Target, a LuxR family transcriptional regulator from Gryllotalpicola: MPEPHDDYDLTGRELQILGLLAHGLTAAAIGRYLRISDRTVRKHLENSYRKLHCSDRLVAVDRARAAGLLPKLPIVPPSAEARES

Starting antibody Fv, numbered sequentially along each chain: VH: DVQLQESGPSLVKPSQTLSLTCSVTGDPDFAFIWSWIRKFPGNRLEYMGYVFLNLTTNYNPSLKSRISITRDTSKNQYYLDLNSVTTEDTATYYCANGPYSYWGQGTLVTVSA VL: DIVLTQSPATLSVTPGNSVSLSCRASQSGSLIIHWYQQKSHESPRLLIKANTRRVSGIPSRFSGSGSGTDFTLSINSVETEDFGMYFCQQFYGVPLTFGGGTKLEIK

The two are predicted to dock like this:
């Protein structure tokens, strides 16, 4: 029997960043969009993955959706600026 | 703590555009899904749509060509525009944020001649 | 659209008794159901998120359960402050949709 869902103690900023990941943005693109450094984005992601008990962005987004923290979000079309981190 | 407040006209004539503002206070830097929801007479709720930050929008298909949700981050406000209203659009309009723990108090908008 | 059907439309109960409110989805999958309470002249209040998780500050007499297409909000030992409207909402498919509501009233 699976464990009850929880919110994993994710912060609002961590949820924003997971939502942007769910849209398909890279860490670099997220940093530019939020006007924070790539290091800061990666730190939030590292904390999010630890809280979500995962190391993969797809798993992280799926777990956040399963916890009811994010709806199904559309993918932003790729551009020359939207590169993987 | 996030607080939301709807503002705008309480009476709109048919065929006009209904325009509402949601003003946000509290912790706005971490609020990211900005939604409009309406409650019709008879207690039915309808999800109208959202804007995610300033990046993407998602609208109820039943409203698709009539609805626009936008956000002004400098004023910490977001807006609903609903075009070509009819009496069927009479409802209490709510703004809501996050995973819907934060709701405005609601504003009744009546559409009549 | 994912249609949510709530039943019964009205549920009369004597305070102290327990009740269950039903929410049935038109399609199955990994549905995420939120439950809200709305009292007269108030905004909706989130009670249960993600099918089973009670929100901080919500009394323990409220609980959520269900999977697939059938979801339930249970209220053990209803108190007078619990009367009002209850809505389920799916927070997965777009457009996000609400059930038609159940009115909980004093018997």
């Amino acid at each position: 029997m699976p464990e009850p869902h929880d919110d994993y103690d994710l912060t609002g900023r961590e949820l924003q960043i997971l939502g942007l990941l769910a849209h398909g943005l890279t860490a670099a693109a997220i940093g530019r969009y939020l006007r924070i450094s790539d290091r800061t984005v990666r730190k939030h992601l590292e904390n999010s993955y630890r809280k979500l008990h995962c190391s993969d962005r797809l798993v992280a987004v799926d777990r956040a959706r399963a916890a009811g923290l994010l709806p199904k979000l559309p993918i932003v079309p790729p551009s020359a600026e939207a590169r993987e981190s | 703590d996030v607080q939301l407040q709807e503002s705008g006209p309480s009476l709109v004539k048919p065929s006009q555009t209904l325009s509402l503002t949601c003003s946000v206070t509290g912790d706005p830097d971490f609020a990211f899904i900005w939604s409009w929801i309406r409650k019709f007479p008879g207690n039915r709720l309808e999800y109208m749509g959202y804007v995610f930050l300033n990046l993407t929008t998602n609208y109820n298909p039943s409203l698709k060509s009539r609805i626009s949700i936008t956000r002004d981050t400098s004023k910490n406000q977001y807006y609903l525009d609903l075009n070509s209203v009819t009496t069927e659009d009479t409802a209490t309009y709510y703004c809501a944020n996050g995973p819907y723990s934060y709701w405005g108090q609601g504003t009744l908008v009546t559409v009549s001649a | 659209d994912i249609v949510l059907t709530q039943s019964p439309a009205t549920l009369s109960v004597t305070p102290g008794n327990s009740v269950s409110l039903s929410c049935r989805a038109s399609q199955s999958g990994s549905l995420i159901i939120h439950w809200y309470q709305q009292k007269s002249h108030e905004s909706p209040r989130l009670l249960i998120k993600a099918n089973t998780r009670r929100v901080s500050g919500i009394p323990s007499r409220f609980s959520g359960s269900g999977s697939g297409t059938d979801f339930t909000l249970s209220i053990n030992s209803v108190e007078t402050e619990d009367f009002g409207m209850y809505f389920c909402q799916q927070f997965y498919g777009v457009p996000l949709t609400f059930g038609g509501g159940t009115k909980l009233e004093i018997k």

All structures and binding effects reported here were computed, and none was measured.

## Step 1: CDR-H1 and CDR-H2

VH A31Q, L53H, N54M and L55S together appeared to compromise predicted binding severely. In the parent sequence, VH Ala31 grazed target Gln16, and the VH Asn54 backbone hydrogen-bonded to Tyr33. VH Leu53 packed against target Gln16, Leu20 and Tyr33, and VH Leu55 against Leu25, Tyr33 and Val76. The variant could not be placed reliably. Polar replacements plausibly suited this largely hydrophobic patch poorly, although no substitution was isolated.

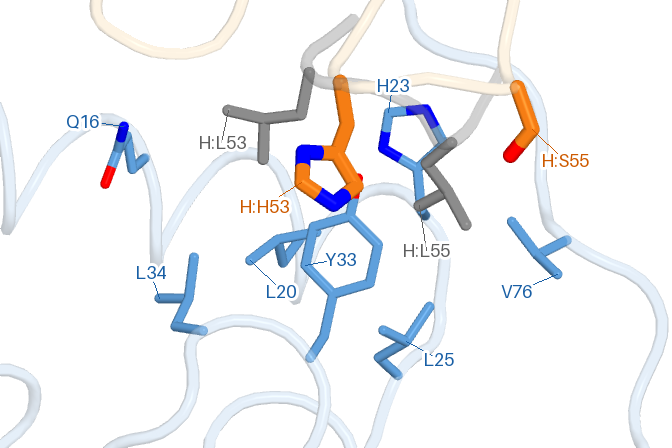
VH L53H and L55S are overlaid on the earlier pose near target Leu20, Leu25 and Tyr33, with old side chains gray, new ones orange and target residues blue. Only one of the repeated predictions is pictured each time, with dashes for its possible hydrogen bonds; only those that persist from model to model count as bonds in the text.

## Step 2: CDR-L3

With VL V94L, the design was a stronger predicted binder and became the parent sequence. Valine had only brushed target Lys72, whereas leucine packed on Pro71, suggesting that its extra carbon helped it reach the nonpolar ring. VL His34 also gained a hydrogen bond to the target Gly68 backbone, and VL Arg53 a salt bridge with Asp6.

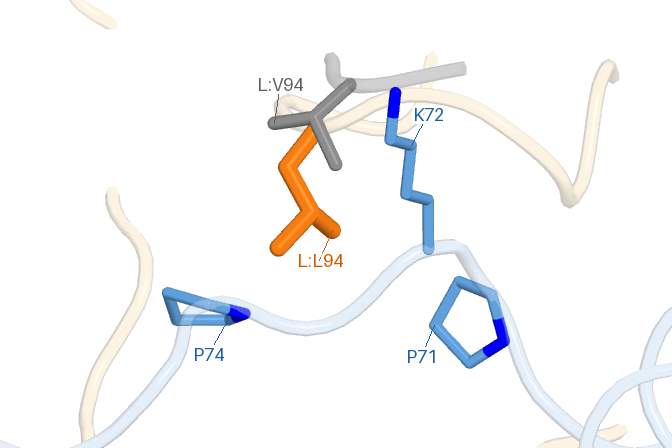
VL V94L is shown with target Pro71, Lys72 and Pro74.

## Step 3: CDR-L1

VL I32V was judged neutral in the model and was not retained. Both side chains packed on target Ala66, so isoleucine's additional carbon seemed dispensable there.

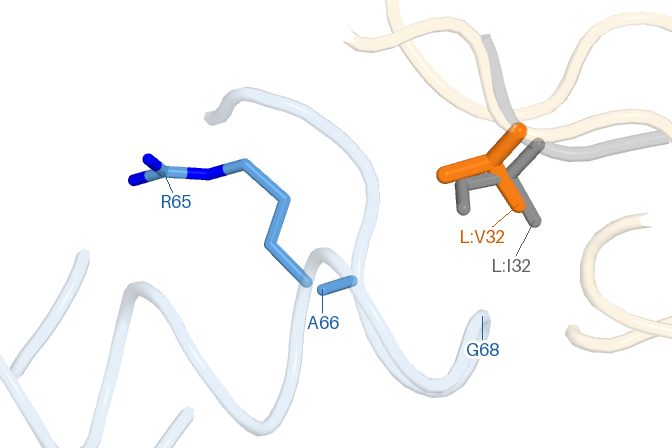
VL I32V is shown with target Arg65, Ala66 and Gly68.

## Step 4: CDR-H3

For VH P99N, the computed call was far worse. Proline had packed on target Leu69, and the variant had no dependable pose. Removing the ring may have loosened the loop in this background, but the contacts did not establish a cause.

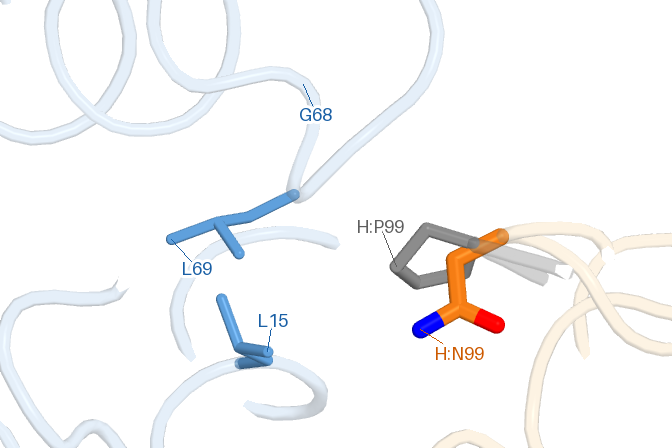
VH P99N is shown with target Leu15, Gly68 and Leu69.

## Step 5: CDR-H1, CDR-H2 and CDR-L1

Carrying VH D29S, F32Y and L53S with VL H34Q, the binder was greatly impaired in predicted binding. VH Asp29 had been marginal, but VH Phe32 had packed on target Leu15, Gln16, Leu70 and Pro71, and VL His34 had bonded to the Gly68 backbone. No convincing complex emerged. A hydroxyl added among nonpolar residues, or the loss of VH Leu53's bulk against target Leu20, could have contributed.

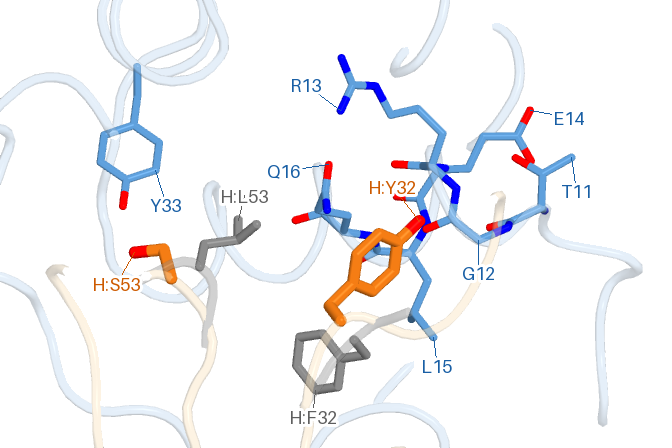
VH F32Y and L53S are overlaid on the earlier pose near target Leu15, Gln16 and Tyr33.

## Step 6: CDR-H2, CDR-L2 and CDR-L3

VH Y50F with VL R53A, L94V and L96V appeared to weaken modelled binding sharply. VH Tyr50 and VL Leu96 had made only glancing contacts, while VL Leu94 had packed on target Pro71. VL Arg53 had formed a salt bridge with target Asp6 and hydrogen bonds to the Asp6 and Ala67 backbones, which an alanine side chain cannot supply. That loss was a plausible contributor, but the variant's pose remained unresolved.

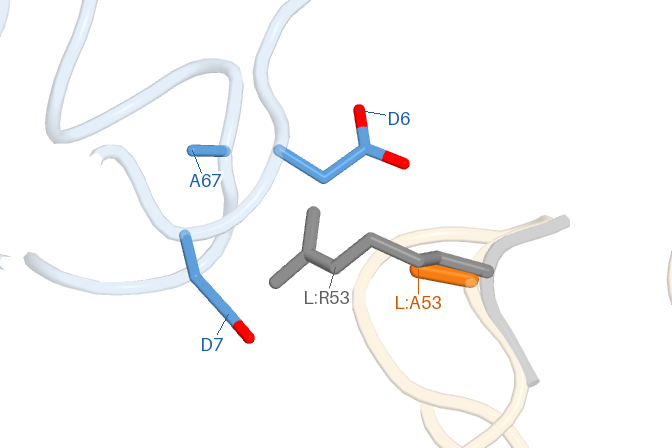
VL R53A is overlaid on the earlier pose near target Asp6, Asp7 and Ala67.

## Step 7: CDR-H1 and CDR-H2

The VH F30L and F52W variant was a much weaker predicted binder. Neither residue at VH position 30 held a steady contact. VH Phe52 had lain against target Gly19, Leu20 and His23; tryptophan exchanged Leu20 for Leu70. The larger ring may have unsettled the fit, since the salt bridge between VL Lys49 and target Asp7 also disappeared.

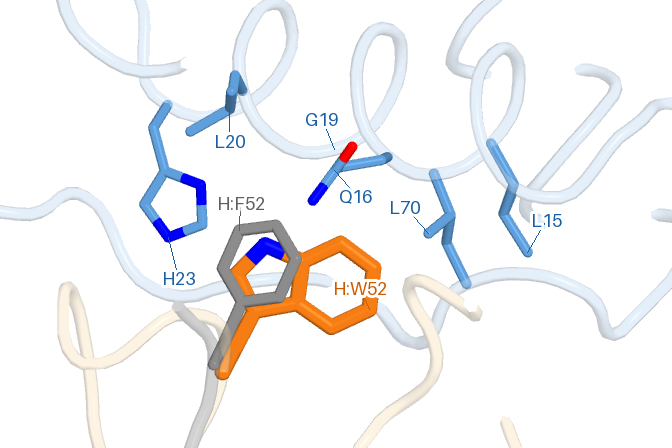
VH F52W is shown with target Gly19, Leu20, His23 and Leu70.

## Step 8: CDR-H1, CDR-H2, CDR-H3 and CDR-L1

VH I33L, N54T and P99N with VL I32V gave a predicted gain, and all four were carried forward. VH Leu33 packed on target Pro71, where isoleucine had lacked steady contact in the parent sequence. VH Thr54 made backbone and side-chain hydrogen bonds to target Tyr33, which asparagine had by then only grazed. VL Val32 kept the contact with target Ala66, while VH Asn99 only skimmed Gly68 and Leu69, and VL Leu94 lost Pro71.

The new contacts at VH positions 33 and 54 were the likeliest sources of the gain. Because VH P99N alone had been strongly unfavorable, its effect evidently depended on the accompanying substitutions.

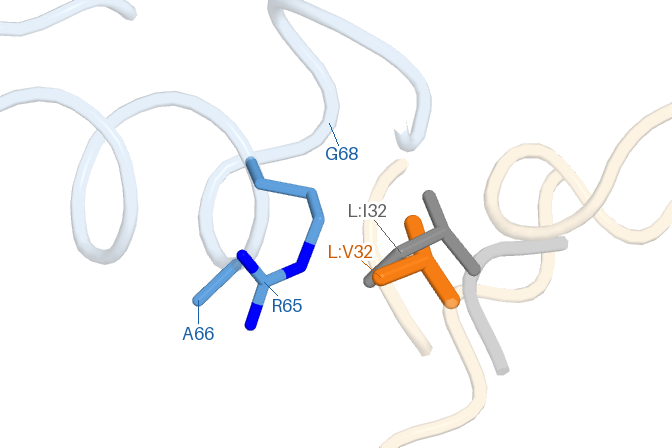
VL I32V is shown with target Arg65, Ala66 and Gly68.

## Step 9: CDR-H1 and CDR-H3

For VH W34L and G98A, the computed call was better, and the pair entered the parent sequence. VH position 34 made no steady contact before or after, and Ala98 gained only a faint touch on target Leu69. Elsewhere, VH Tyr50 gained packing on target Leu73, and VH Thr56 on Pro74. Direct contacts explained little, suggesting an indirect effect on loop shape.

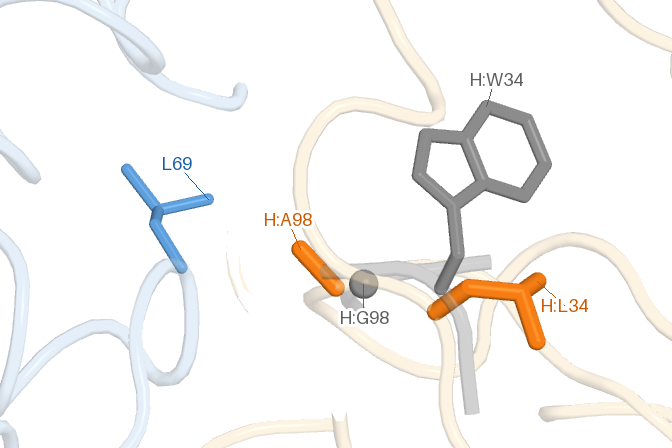
VH G98A and W34L are shown with target Leu69.

## Step 10: CDR-H1, CDR-H2 and CDR-L1

Carrying VH F30Y, F32D and T56W with VL V32T, the binder was heavily impaired in the prediction. VH Tyr30 and VL Thr32 kept only slight contacts. VH Asp32 hydrogen-bonded to target Gln16 but gave up phenylalanine's packing on Leu15 and Leu70. VH Trp56 spread across target Leu20, His23, Leu25, Tyr33 and Pro78, yet lost threonine's hydrogen bond to His23. Its broader footprint apparently could not offset the combined losses.

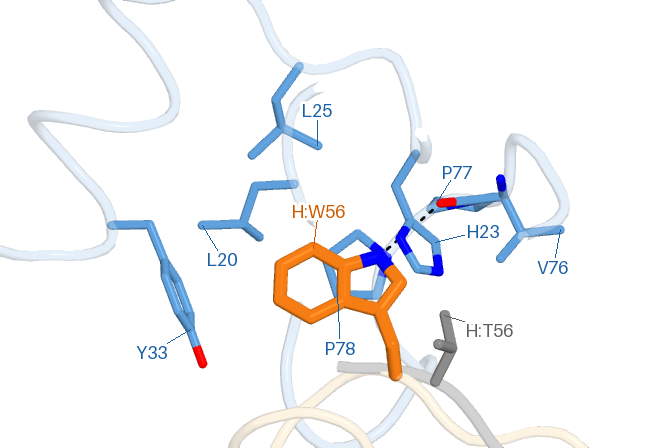
VH T56W is shown with target Leu20, His23, Leu25, Tyr33 and Pro78.

## Step 11: CDR-H1, CDR-H2 and CDR-L3

VH P28S and T54D with VL F91L and G93S appeared to reduce predicted binding greatly. VH position 28 and VL position 93 remained without steady contacts. VH Asp54 bonded to target His23 instead of Tyr33. VL Leu91 kept target Pro71 and gained a backbone bond to Lys72, but lost phenylalanine's packing on Gly68 and Leu70. The pose shifted, possibly because two anchors changed at once.

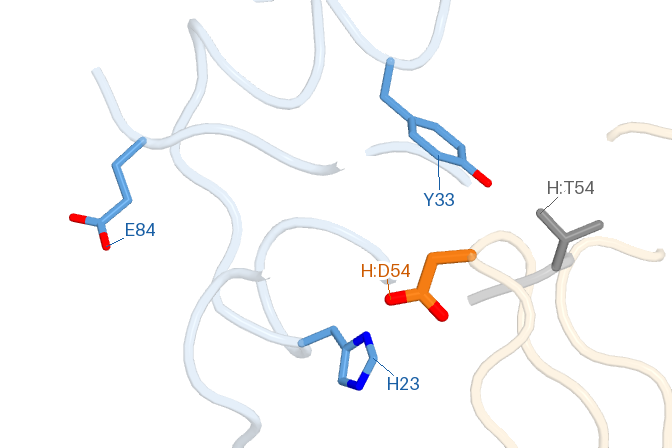
VH T54D is shown with target His23, Tyr33 and Glu84.

## Step 12: CDR-H2 and CDR-H3

With VH L53I and N99D, the design was a weaker predicted binder. VH Asp99 packed on target Leu69 as asparagine had in the parent sequence. VH Ile53 retained target Gln16 and Leu20 but lost Tyr33, as did the hydrogen bonds from VH Thr54. Branching nearer the backbone may have repositioned the loop, though a cost from the new charge could not be excluded.

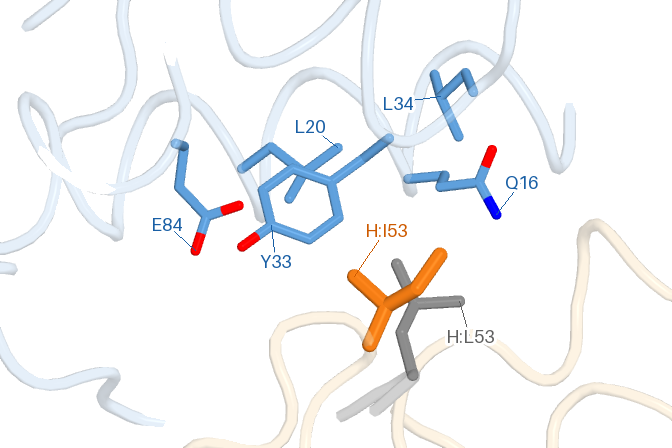
VH L53I is shown with target Gln16, Leu20 and Tyr33.

## Step 13: CDR-H2, CDR-L1 and CDR-L3

VH L53H and T54F with VL H34L and F91I produced a large computed loss. VH His53 preserved leucine's contacts, but VH Phe54, lacking a hydroxyl, kept only the backbone bond to target Tyr33. VL Leu34 lost a faint contact with target Gly68, and VL Ile91 no longer reached Leu70. The bond from VH Thr56 to target His23 also vanished, so the penalty may have been spread over several sites.

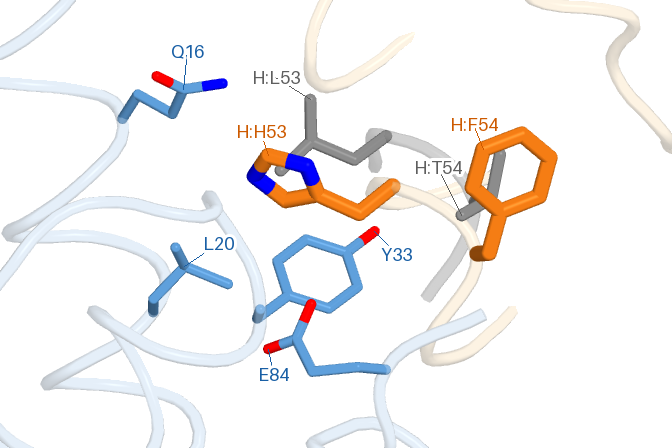
VH L53H and T54F are shown with target Gln16, Leu20 and Tyr33.

## Step 14: CDR-H1 and CDR-H2

For VH D29L and T56S, the predicted call was much worse. VH Leu29 added target Arg13 to aspartate's contact with Gly12. VH Ser56 only grazed target His23 and Pro74, where threonine had packed on both and hydrogen-bonded to His23. VH Thr54 also lost both bonds to target Tyr33. Threonine's methyl group may have helped hold this loop in position.

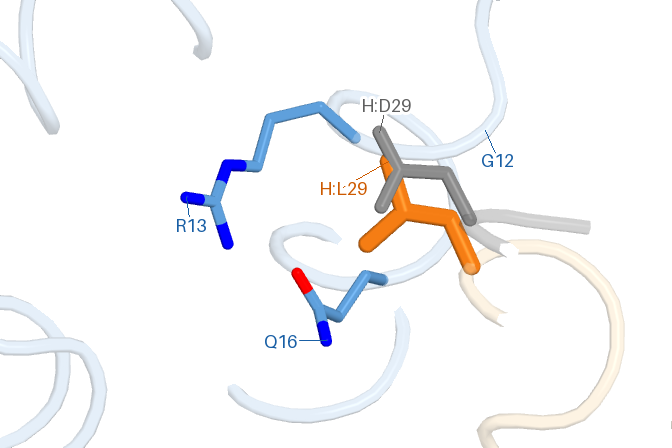
VH D29L is shown with target Gly12, Arg13 and Gln16.

## Step 15: CDR-H2

Carrying VH T56Q alone, the binder was severely impaired in modelled binding. Glutamine kept the hydrogen bond to target His23 but lost the packing on His23 and Pro74, and neighboring VH Leu55 lost His23 and Tyr33. The hydrogen bond alone thus seemed insufficient without threonine's compact shape.

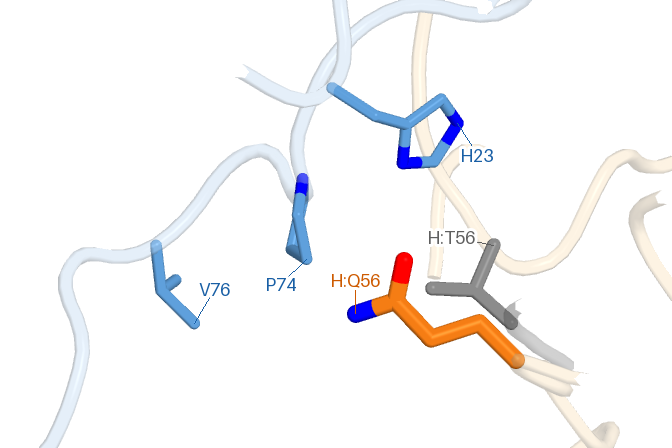
VH T56Q is shown with target His23, Pro74 and Val76.

## Step 16: CDR-L2

VL V55Y appeared to be neutral for predicted binding and was not retained. Tyrosine packed on target Asp6, where valine had made no steady contact. Touching this charged loop residue evidently added little.

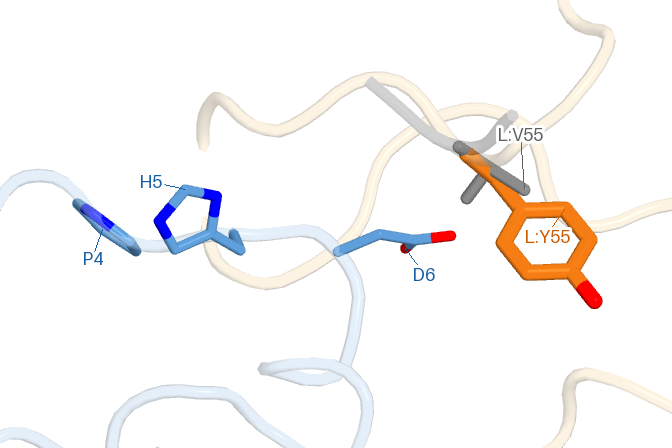
VL V55Y is shown with target Pro4, His5 and Asp6.

## Final design and target preferences

The best design came from step 9 and carried VH I33L, W34L, N54T, G98A and P99N with VL I32V and V94L. It had a confidently modelled interface and was predicted to bind far better than the starting antibody.

Final sequence: VH: DVQLQESGPSLVKPSQTLSLTCSVTGDPDFAFLLSWIRKFPGNRLEYMGYVFLTLTTNYNPSLKSRISITRDTSKNQYYLDLNSVTTEDTATYYCANANYSYWGQGTLVTVSA VL: DIVLTQSPATLSVTPGNSVSLSCRASQSGSLVIHWYQQKSHESPRLLIKANTRRVSGIPSRFSGSGSGTDFTLSINSVETEDFGMYFCQQFYGLPLTFGGGTKLEIK

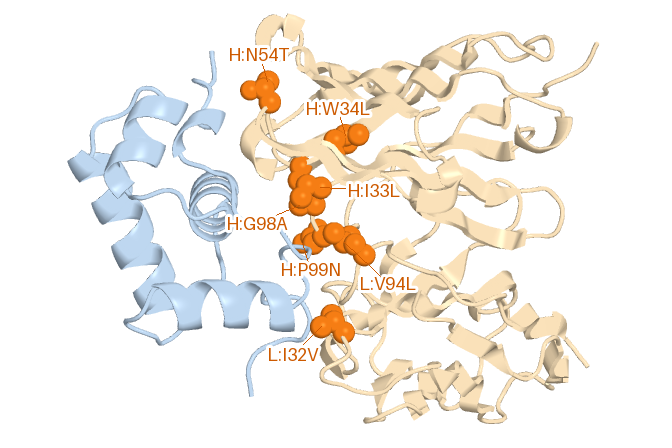
The whole final complex is shown with the target pale blue, the binder pale orange and side chains differing from the start as orange spheres.

The predictions favored a largely hydrophobic interface centered on CDR-H2. VH Phe52, Leu53 and Leu55 covered target Leu20, His23 and Tyr33, while compact threonines at VH 54 and 56 hydrogen-bonded to Tyr33 and His23, respectively. The VH Thr56 preference had direct support from a single substitution; most others were inferred from combinations.

Phenylalanines at VH 32 and VL 91, together with VH Leu33, suited the nonpolar surface around target Leu15, Leu70 and Pro71. Either valine or isoleucine served at VL 32, and leucine was favored at VL 94, although its contact did not persist. Basic VL Lys49 and Arg53 complemented the target's Asp6–Asp7 loop.

The predictions argued against making the hydrophobic anchors polar, enlarging VH Phe52, replacing either threonine, or introducing VH P99N on its own. Extra contacts did not compensate in variants that disturbed the hydrogen bonds from VH Thr54 to target Tyr33.